# Tuning a helical minibinder against a prolyl isomerase

The starting design is a 67-residue minibinder that lays its first two helices against a peptidyl-prolyl cis-trans isomerase from Ectothiorhodospiraceae. All structures here, and the effect of every swap, are computed rather than measured.

Target: MRLPLLTLAMAAGIGSAAADGNPEVVFETSAGEIRLELLADAAPVTVENFLGYVDDGFYDGTIFHRVIPGFVVQGGGFTEDLSRKPTGQPIVNEADNGLKNERGTLSMARTQAKDSATSQFFINLADNAFLDHGARDFGYAVFARVVEGMDVVQRIAEGQTSRRGPMTDVPVDPVVVERARRVEP

Starting design: DIDLISKIFRFLIKEYNRLKKELKKDPDNEEIKKQVKKYFKLLAAFSPYFFDENPGESLEKILKLLQ

Backbone model:
Amino acid sequence: MRLPLLTLAMAAGIGSAAADGNPEVVFETSAGEIRLELLADAAPVTVENFLGYVDDGFYDGTIFHRVIPGFVVQGGGFTEDLSRKPTGQPIVNEADNGLKNERGTLSMARTQAKDSATSQFFINLADNAFLDHGARDFGYAVFARVVEGMDVVQRIAEGQTSRRGPMTDVPVDPVVVERARRVEP
Amino acid sequence: DIDLISKIFRFLIKEYNRLKKELKKDPDNEEIKKQVKKYFKLLAAFSPYFFDENPGESLEKILKLLQ
Repeated sequence: MRLPLLTLAMAAGIGSAAADGNPEVVFETSAGEIRLELLADAAPVTVENFLGYVDDGFYDGTIFHRVIPGFVVQGGGFTEDLSRKPTGQPIVNEADNGLKNERGTLSMARTQAKDSATSQFFINLADNAFLDHGARDFGYAVFARVVEGMDVVQRIAEGQTSRRGPMTDVPVDPVVVERARRVEP
Repeated sequence: DIDLISKIFRFLIKEYNRLKKELKKDPDNEEIKKQVKKYFKLLAAFSPYFFDENPGESLEKILKLLQ
């Protein structure tokens, strides 16, 4: 029996900054730093999954492997040689959480099956309302937002892209997530 | 052709964003509203194939949809 342990640790005499705010993550990339706020109340399963990959060092050495200006910057699945990294189990889709795919938000990429997201994510470069829950299908789960480094994201979006084998829209000069880490309070 | 499909999708994105900007300047324009809705539906239909974790398989499925 797997118990999702929501441990509410209230330590008397130690004010916990974690109880006062959303978790934050920094991507240290070859193009600069991108700082994220994770929207744990709206997307608790997605945020827990994403933080699991961060804590495991999974995103370290991955690239932003698919970029379309005015649409998205996608990453979290491939290394620089375009090898797919093996993932854990897929998660339930939290796209019905009321958050919209607006510019500067992050959402989980997935296959056509609604509950198929694992590690891959994208950063919205515009208000992509056609990705929202109910627009056509269950939609794409918003779970985070960029709080610093949107200029870095925009610079990645403006880079030259080309086809590499079966993949299109691949940055010609790889943008590597050198390290993904939690921001400690 | 995978490259052609990518160019078509990029065109749809560019047009959708342009039309949304035009609609913001002229929010009562019914022709612009109609075009925004058209591009919205096209992009909603193709986006699941674009985001597939297996991009090669998704592009093949998109090609079949265009036939």

Below, residues numbered 66 or higher are the target's, and lower ones the binder's. On helix 1, Phe9 and Ile13 cover the target's Phe71, while Arg10 forms a salt bridge with Asp169. On helix 2, Phe40 and Leu43 meet the target's Phe130, and Phe50 and Phe51 rest against its strands.

## 1. Leu43Gly

What happens when this helix 2 leucine loses its side chain? Binding is predicted to weaken. Leu43 lies against the target's Phe130, which glycine only grazes. Ser47 picks up contact with that ring, but Phe50 leaves Phe71. Lost hydrophobic cover and a floppier helix are plausible causes.

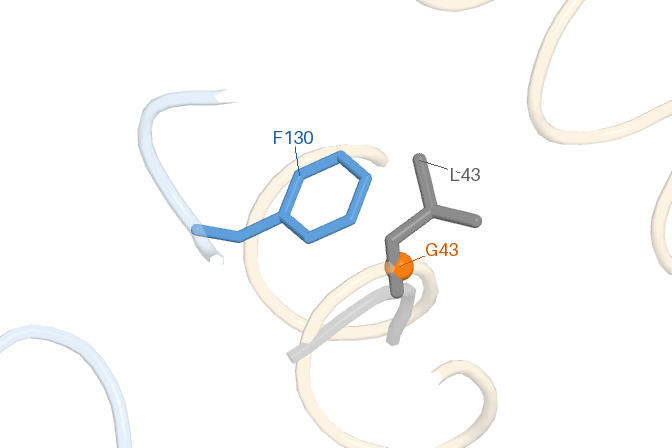
Leu43Gly beside Phe130, with the old side chain gray, the new one orange and target residues blue. Throughout, dashed lines are the polar contacts of just the one model drawn; the text counts only contacts that most of the models share.

## 2. Phe9Trp + Asp52Gln

How do a larger helix 1 ring and a neutral loop residue fare? Predicted binding is about the same. Trp9 keeps the target's Ile68 and Phe71 and reaches Phe130, while position 52 stays peripheral. Losses elsewhere, at Arg66, Gln112 and Arg136, may offset the gain.

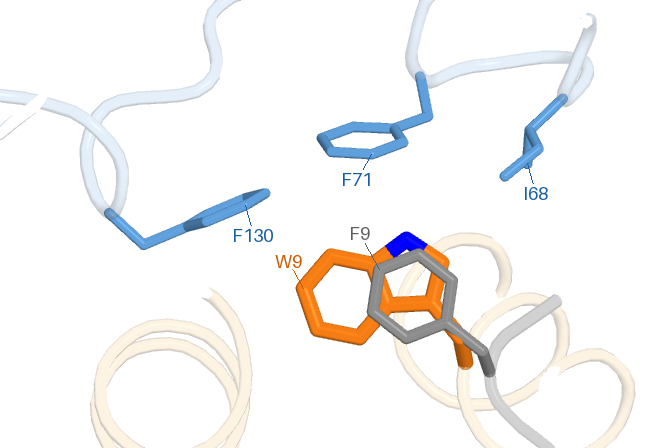
Phe9Trp with the target's Ile68, Phe71 and Phe130.

## 3. Ile2Gln + Lys61Arg

What follows from changing helices 1 and 3 together? The model sees little difference. Gln2 gives up isoleucine's contacts with the target's Arg163 and Thr168, and Arg61 sits near the like-charged Arg136. The apparent tolerance suggests that Ile2 contributes little.

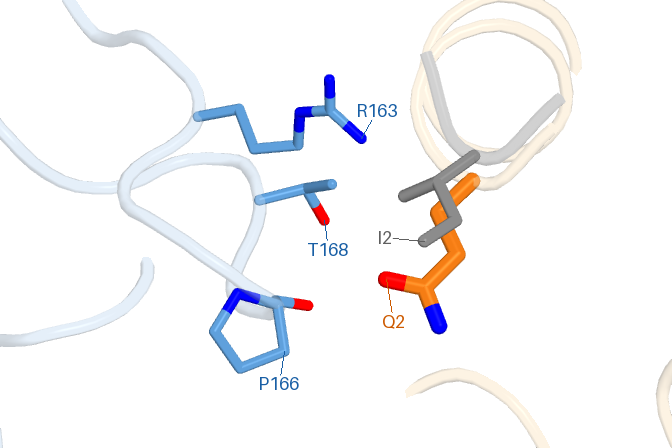
Ile2Gln near the target's Arg163, Pro166 and Thr168.

## 4. Asp52Glu + Glu53Lys

What if one loop acid lengthens and its neighbor reverses charge? The variant performs about equally in silico. Glu52 reaches the target's Gln112 and hydrogen-bonds to its backbone, while Lys53 loses glutamate's faint contacts with Arg84 and Gln120. An added hydrogen bond need not bring a net gain.

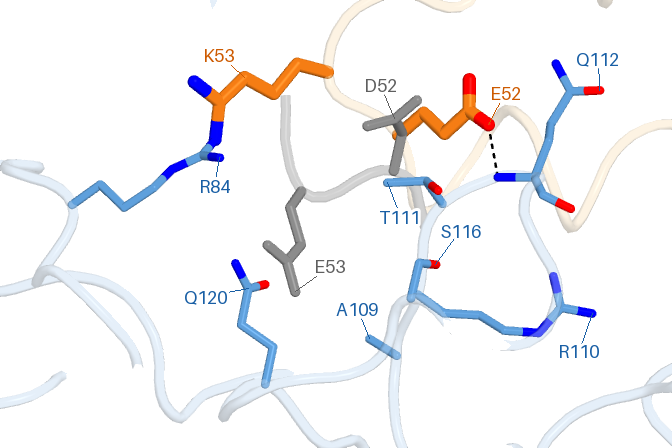
Asp52Glu + Glu53Lys near the target's Arg84, Gln112 and Gln120.

## 5. Ala44Glu

How does an acid on helix 2 fare beside the target's Arg136? This variant is less likely to bind, by the model. Glu44 touches Arg136, as alanine does, but forms no salt bridge, and Tyr49 loses Gln112. The site may be too cramped for a long, charged side chain.

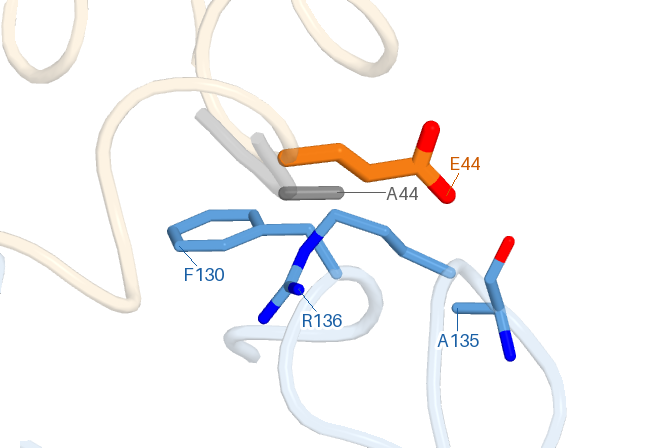
Ala44Glu with the target's Phe130, Ala135 and Arg136.

## 6. Arg10Leu + Lys20Thr

What comes of replacing two basic residues on helix 1? Binding is predicted to diminish sharply. Arg10 lies along the target's Ile68, hydrogen-bonds to Thr161 and the Val67 backbone, and pairs with Asp169. Leucine makes none of these polar links, and Thr20 drops lysine's bond to the Asp127 backbone. Either loss, or both, could be responsible.

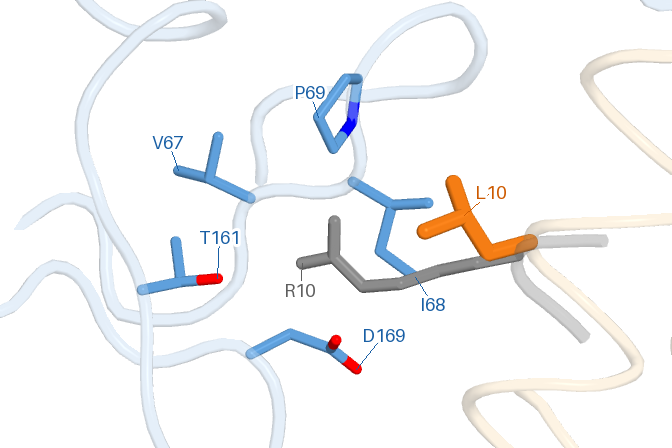
Arg10Leu with the target's Val67, Ile68, Thr161 and Asp169.

## 7. Arg10Phe

What does an aromatic ring do at position 10? It is predicted to weaken binding. Phe10 settles against the target's Pro69, but the salt bridge and hydrogen bonds vanish, and Phe50 loses Phe71. This lone swap suggests that nonpolar contact cannot replace arginine's polar network.

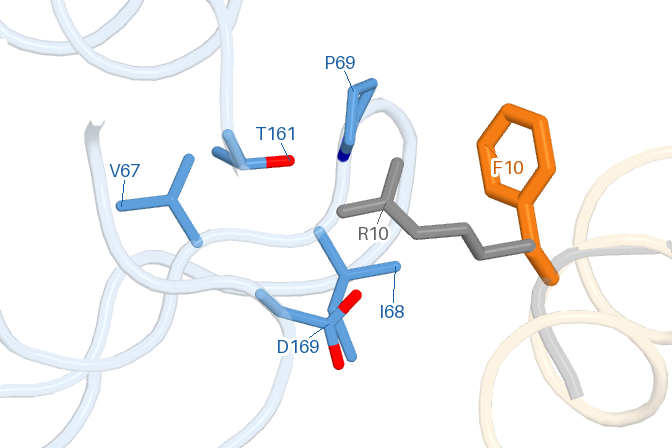
Arg10Phe with the target's Val67, Pro69, Thr161 and Asp169.

## 8. Leu43Ala + Ala44Leu

What if these helix 2 neighbors trade side chains? The variant underperforms badly in silico. Both still touch the target's Phe130 or Arg136, with Leu44 reaching each, yet Phe50 comes away from Ile68 and Phe71. Moving the bulk may shift the helix, though the swaps' separate effects are unknown.

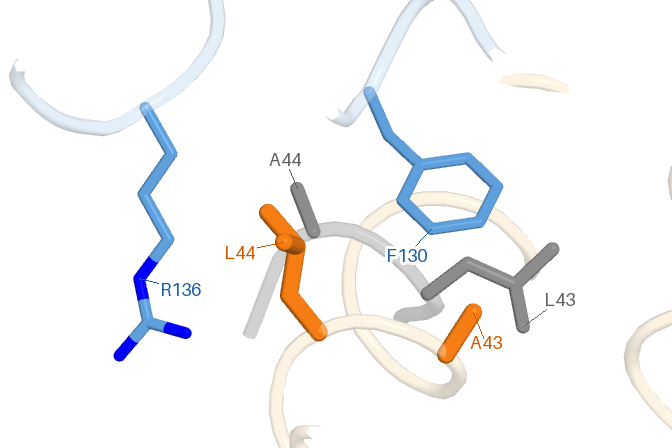
Leu43Ala + Ala44Leu with the target's Phe130 and Arg136.

## 9. Asp3Glu + Phe50Met

How do a longer acid and a flexible hydrophobe compare with the originals? Predicted binding holds level. Glu3 touches the target's Arg163 without the salt bridge. Met50 loses Ile68 and Phe71 but keeps the backbone hydrogen bond and contact with Arg66, and Ala44 gains Phe130. Neither the bridge nor the ring appears essential.

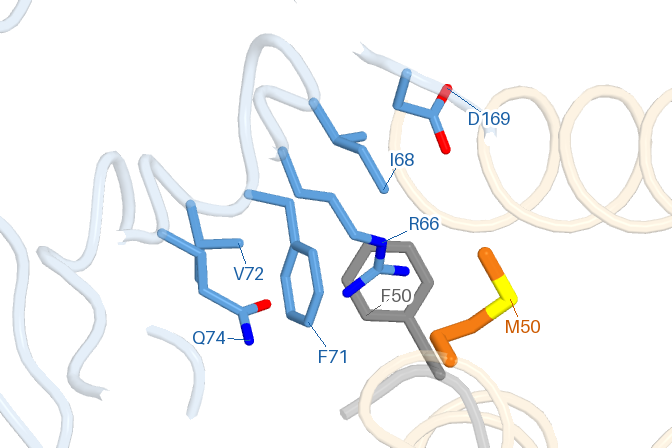
Phe50Met with the target's Arg66, Ile68 and Phe71.

## 10. Arg10Val + Phe50Tyr

What results from a branched residue at 10 and a hydroxyl at 50? The design is predicted to bind more weakly. Val10 only brushes the target's Ile68 and Asp169. Tyr50 hydrogen-bonds to Asp169 but loses Phe71. That new bond probably cannot make up for arginine's network.

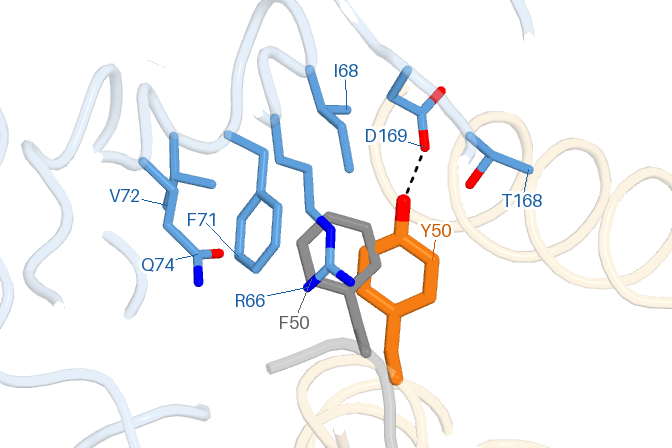
Phe50Tyr with the target's Arg66, Ile68, Phe71 and Asp169.

## 11. Arg10Asn + Phe51Trp

What about an amide at 10 and a larger ring at 51? Binding becomes less likely, by the model. Asn10 retains only a hydrogen bond to the target's Asp169. Phe51 fills a pocket lined by Phe71, Gln74, Phe122, Leu131 and Tyr140, whereas Trp51 meets Gln74 and Ala109 instead. Tryptophan may be too large, but losing Arg10 could explain the result alone.

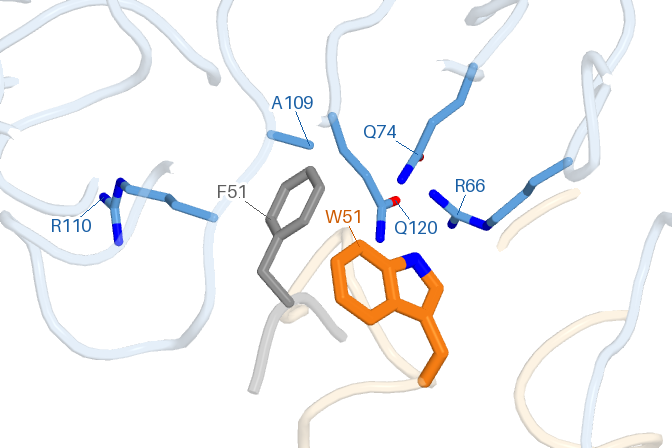
Phe51Trp near the target's Gln74 and Ala109, with the old binder laid onto the new pose.

## 12. Ile2Ala + Glu53Pro

What happens with a trimmed helix tip and a proline in the loop? The pair is predicted to boost binding and becomes the running best. Ala2 largely withdraws from the target's Arg163 and Thr168, and Pro53 makes no lasting contact. However, Asp52 now lies against Gln112 and bonds to its backbone, and Ala44 reaches Phe130. Proline may steady the loop, though neither swap is tested alone.

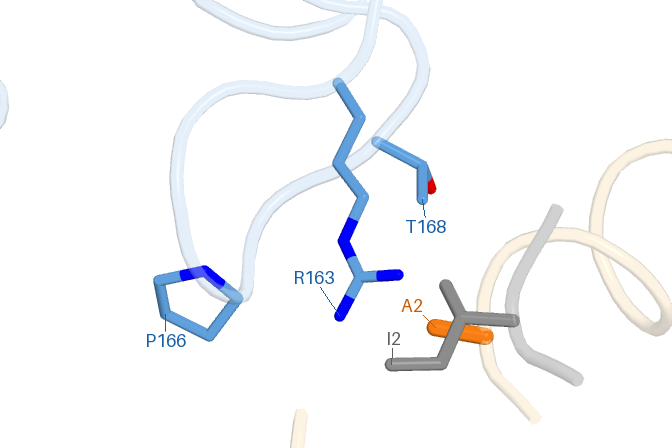
Ile2Ala near the target's Arg163, Pro166 and Thr168.

## 13. Ala44Gly

With Ala2 and Pro53 carried forward, what does removing a methyl at 44 do? The prediction hardly moves. Gly44 only skims the target's Phe130, which alanine contacts, while Ile13 gains Gly70. Given the glutamate and leucine variants, smallness seems to matter more here than contact.

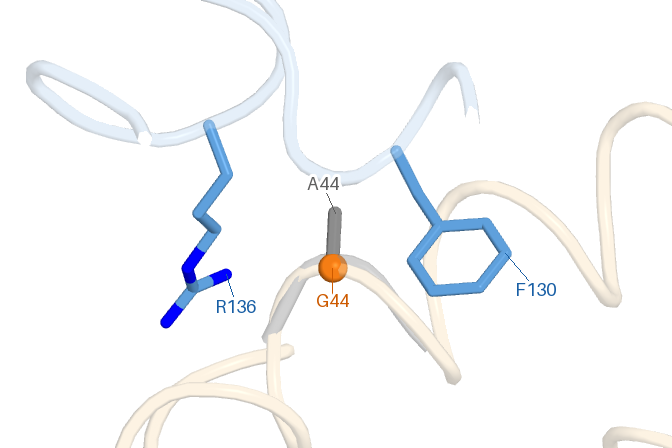
Ala44Gly with the target's Phe130 and Arg136.

## 14. Ala2Asp + Phe50Asn

How do polar residues fare at 2 and 50? They underperform the running best in silico. Asp2 scarcely reaches the target's Arg163, and Asp3 loses its salt bridge there. Asn50 keeps its backbone bond to Arg66 but sheds the packing against Arg66, Ile68 and Phe71. Since methionine is tolerated, position 50 may need a sizable nonpolar side chain.

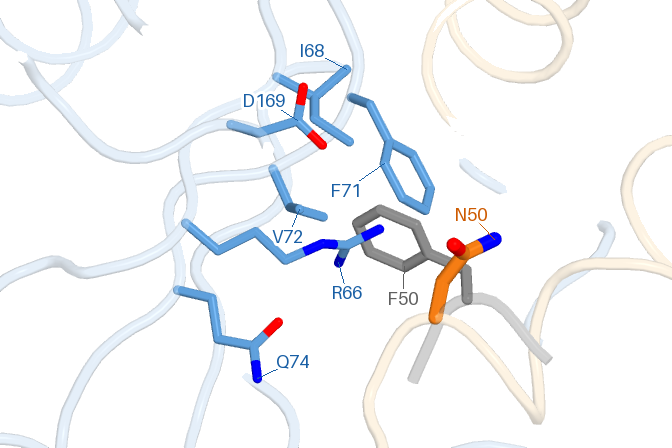
Phe50Asn with the target's Arg66, Ile68 and Phe71.

## 15. Leu43Ile + Phe51Tyr

What do two conservative swaps on helix 2 bring? Together they are predicted to diminish binding. Ile43 still meets the target's Phe130, but Tyr51 loses Gln74 and Phe122, and Phe40 leaves Ala135. A hydroxyl may fit poorly in this largely nonpolar pocket, or isoleucine's branching may disturb the helix.

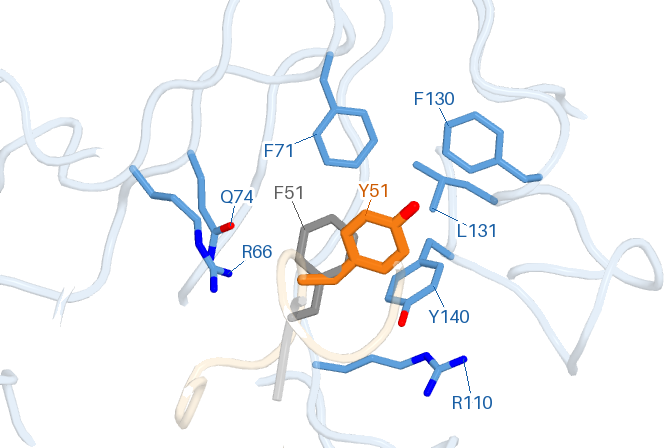
Phe51Tyr with the target's Phe71, Gln74, Leu131 and Tyr140.

## 16. Ser47Pro + Asp52Ser

What follows from a proline within helix 2 and a serine in the loop? The model expects weaker binding. Ser52 lacks aspartate's hold on the target's Thr111 and Gln112. Pro47 grazes Arg136 rather than Phe130, and the backbones of Ala44 and Phe46 now bond to Arg136. Proline may be distorting the helix, though the loop's losses could also count.

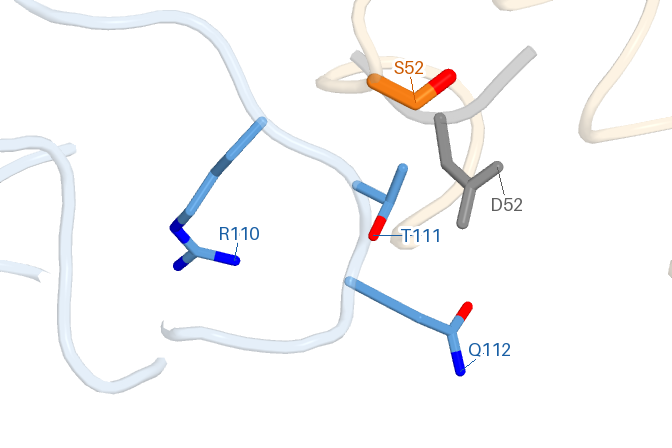
Asp52Ser with the target's Arg110, Thr111 and Gln112.

## 17. Phe51Leu

How does an aliphatic side chain fare in the pocket? It is predicted to strengthen binding and becomes the running best. Leu51 keeps the target's Phe71, Phe122, Leu131 and Tyr140, adds Val72, and hydrogen-bonds through its backbone to Gln74. Ser47 gains Phe130, although Ile13 and Ala44 lose it and Asp3 loses its salt bridge. The smaller side chain probably seats more snugly.

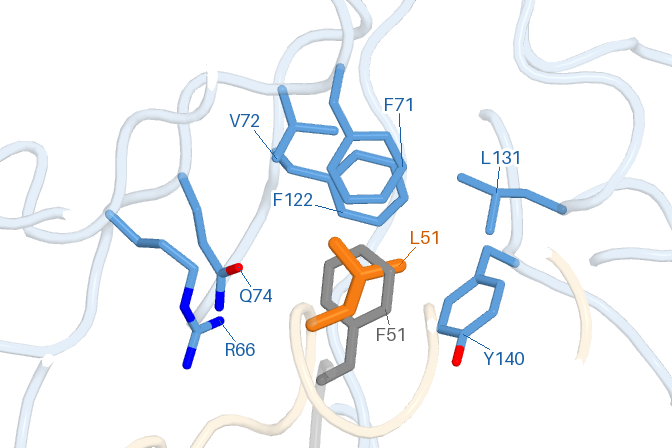
Phe51Leu with the target's Phe71, Val72, Gln74, Phe122, Leu131 and Tyr140.

## What this target wants

The overall best design carries Ile2Ala + Glu53Pro + Phe51Leu and outperforms the start in silico, with a confidently modelled interface.

Final design: DADLISKIFRFLIKEYNRLKKELKKDPDNEEIKKQVKKYFKLLAAFSPYFLDPNPGESLEKILKLLQ

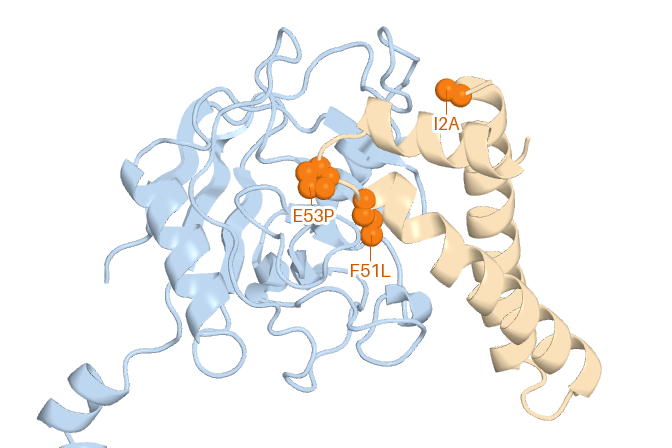
The final complex, target pale blue and binder pale orange, with side chains that differ from the start as orange spheres.

The predictions favor arginine at binder position 10, linking the target's Val67, Thr161 and Asp169; every variant without it falls behind. They favor leucine at 51, in the pocket around Phe122 and Leu131, and leucine at 43 against Phe130, beside a small residue at 44. Positions 9 and 50, near Ile68 and Phe71, suit sizable hydrophobes. Pro53 is favored together with Ala2, and in the final model it contacts Arg110 and Thr111.

The predictions argue against glycine at 43 and glutamate at 44. Less certainly, because these swaps come in pairs, they disfavor leucine at 44, proline at 47, asparagine at 50, and tyrosine or tryptophan at 51.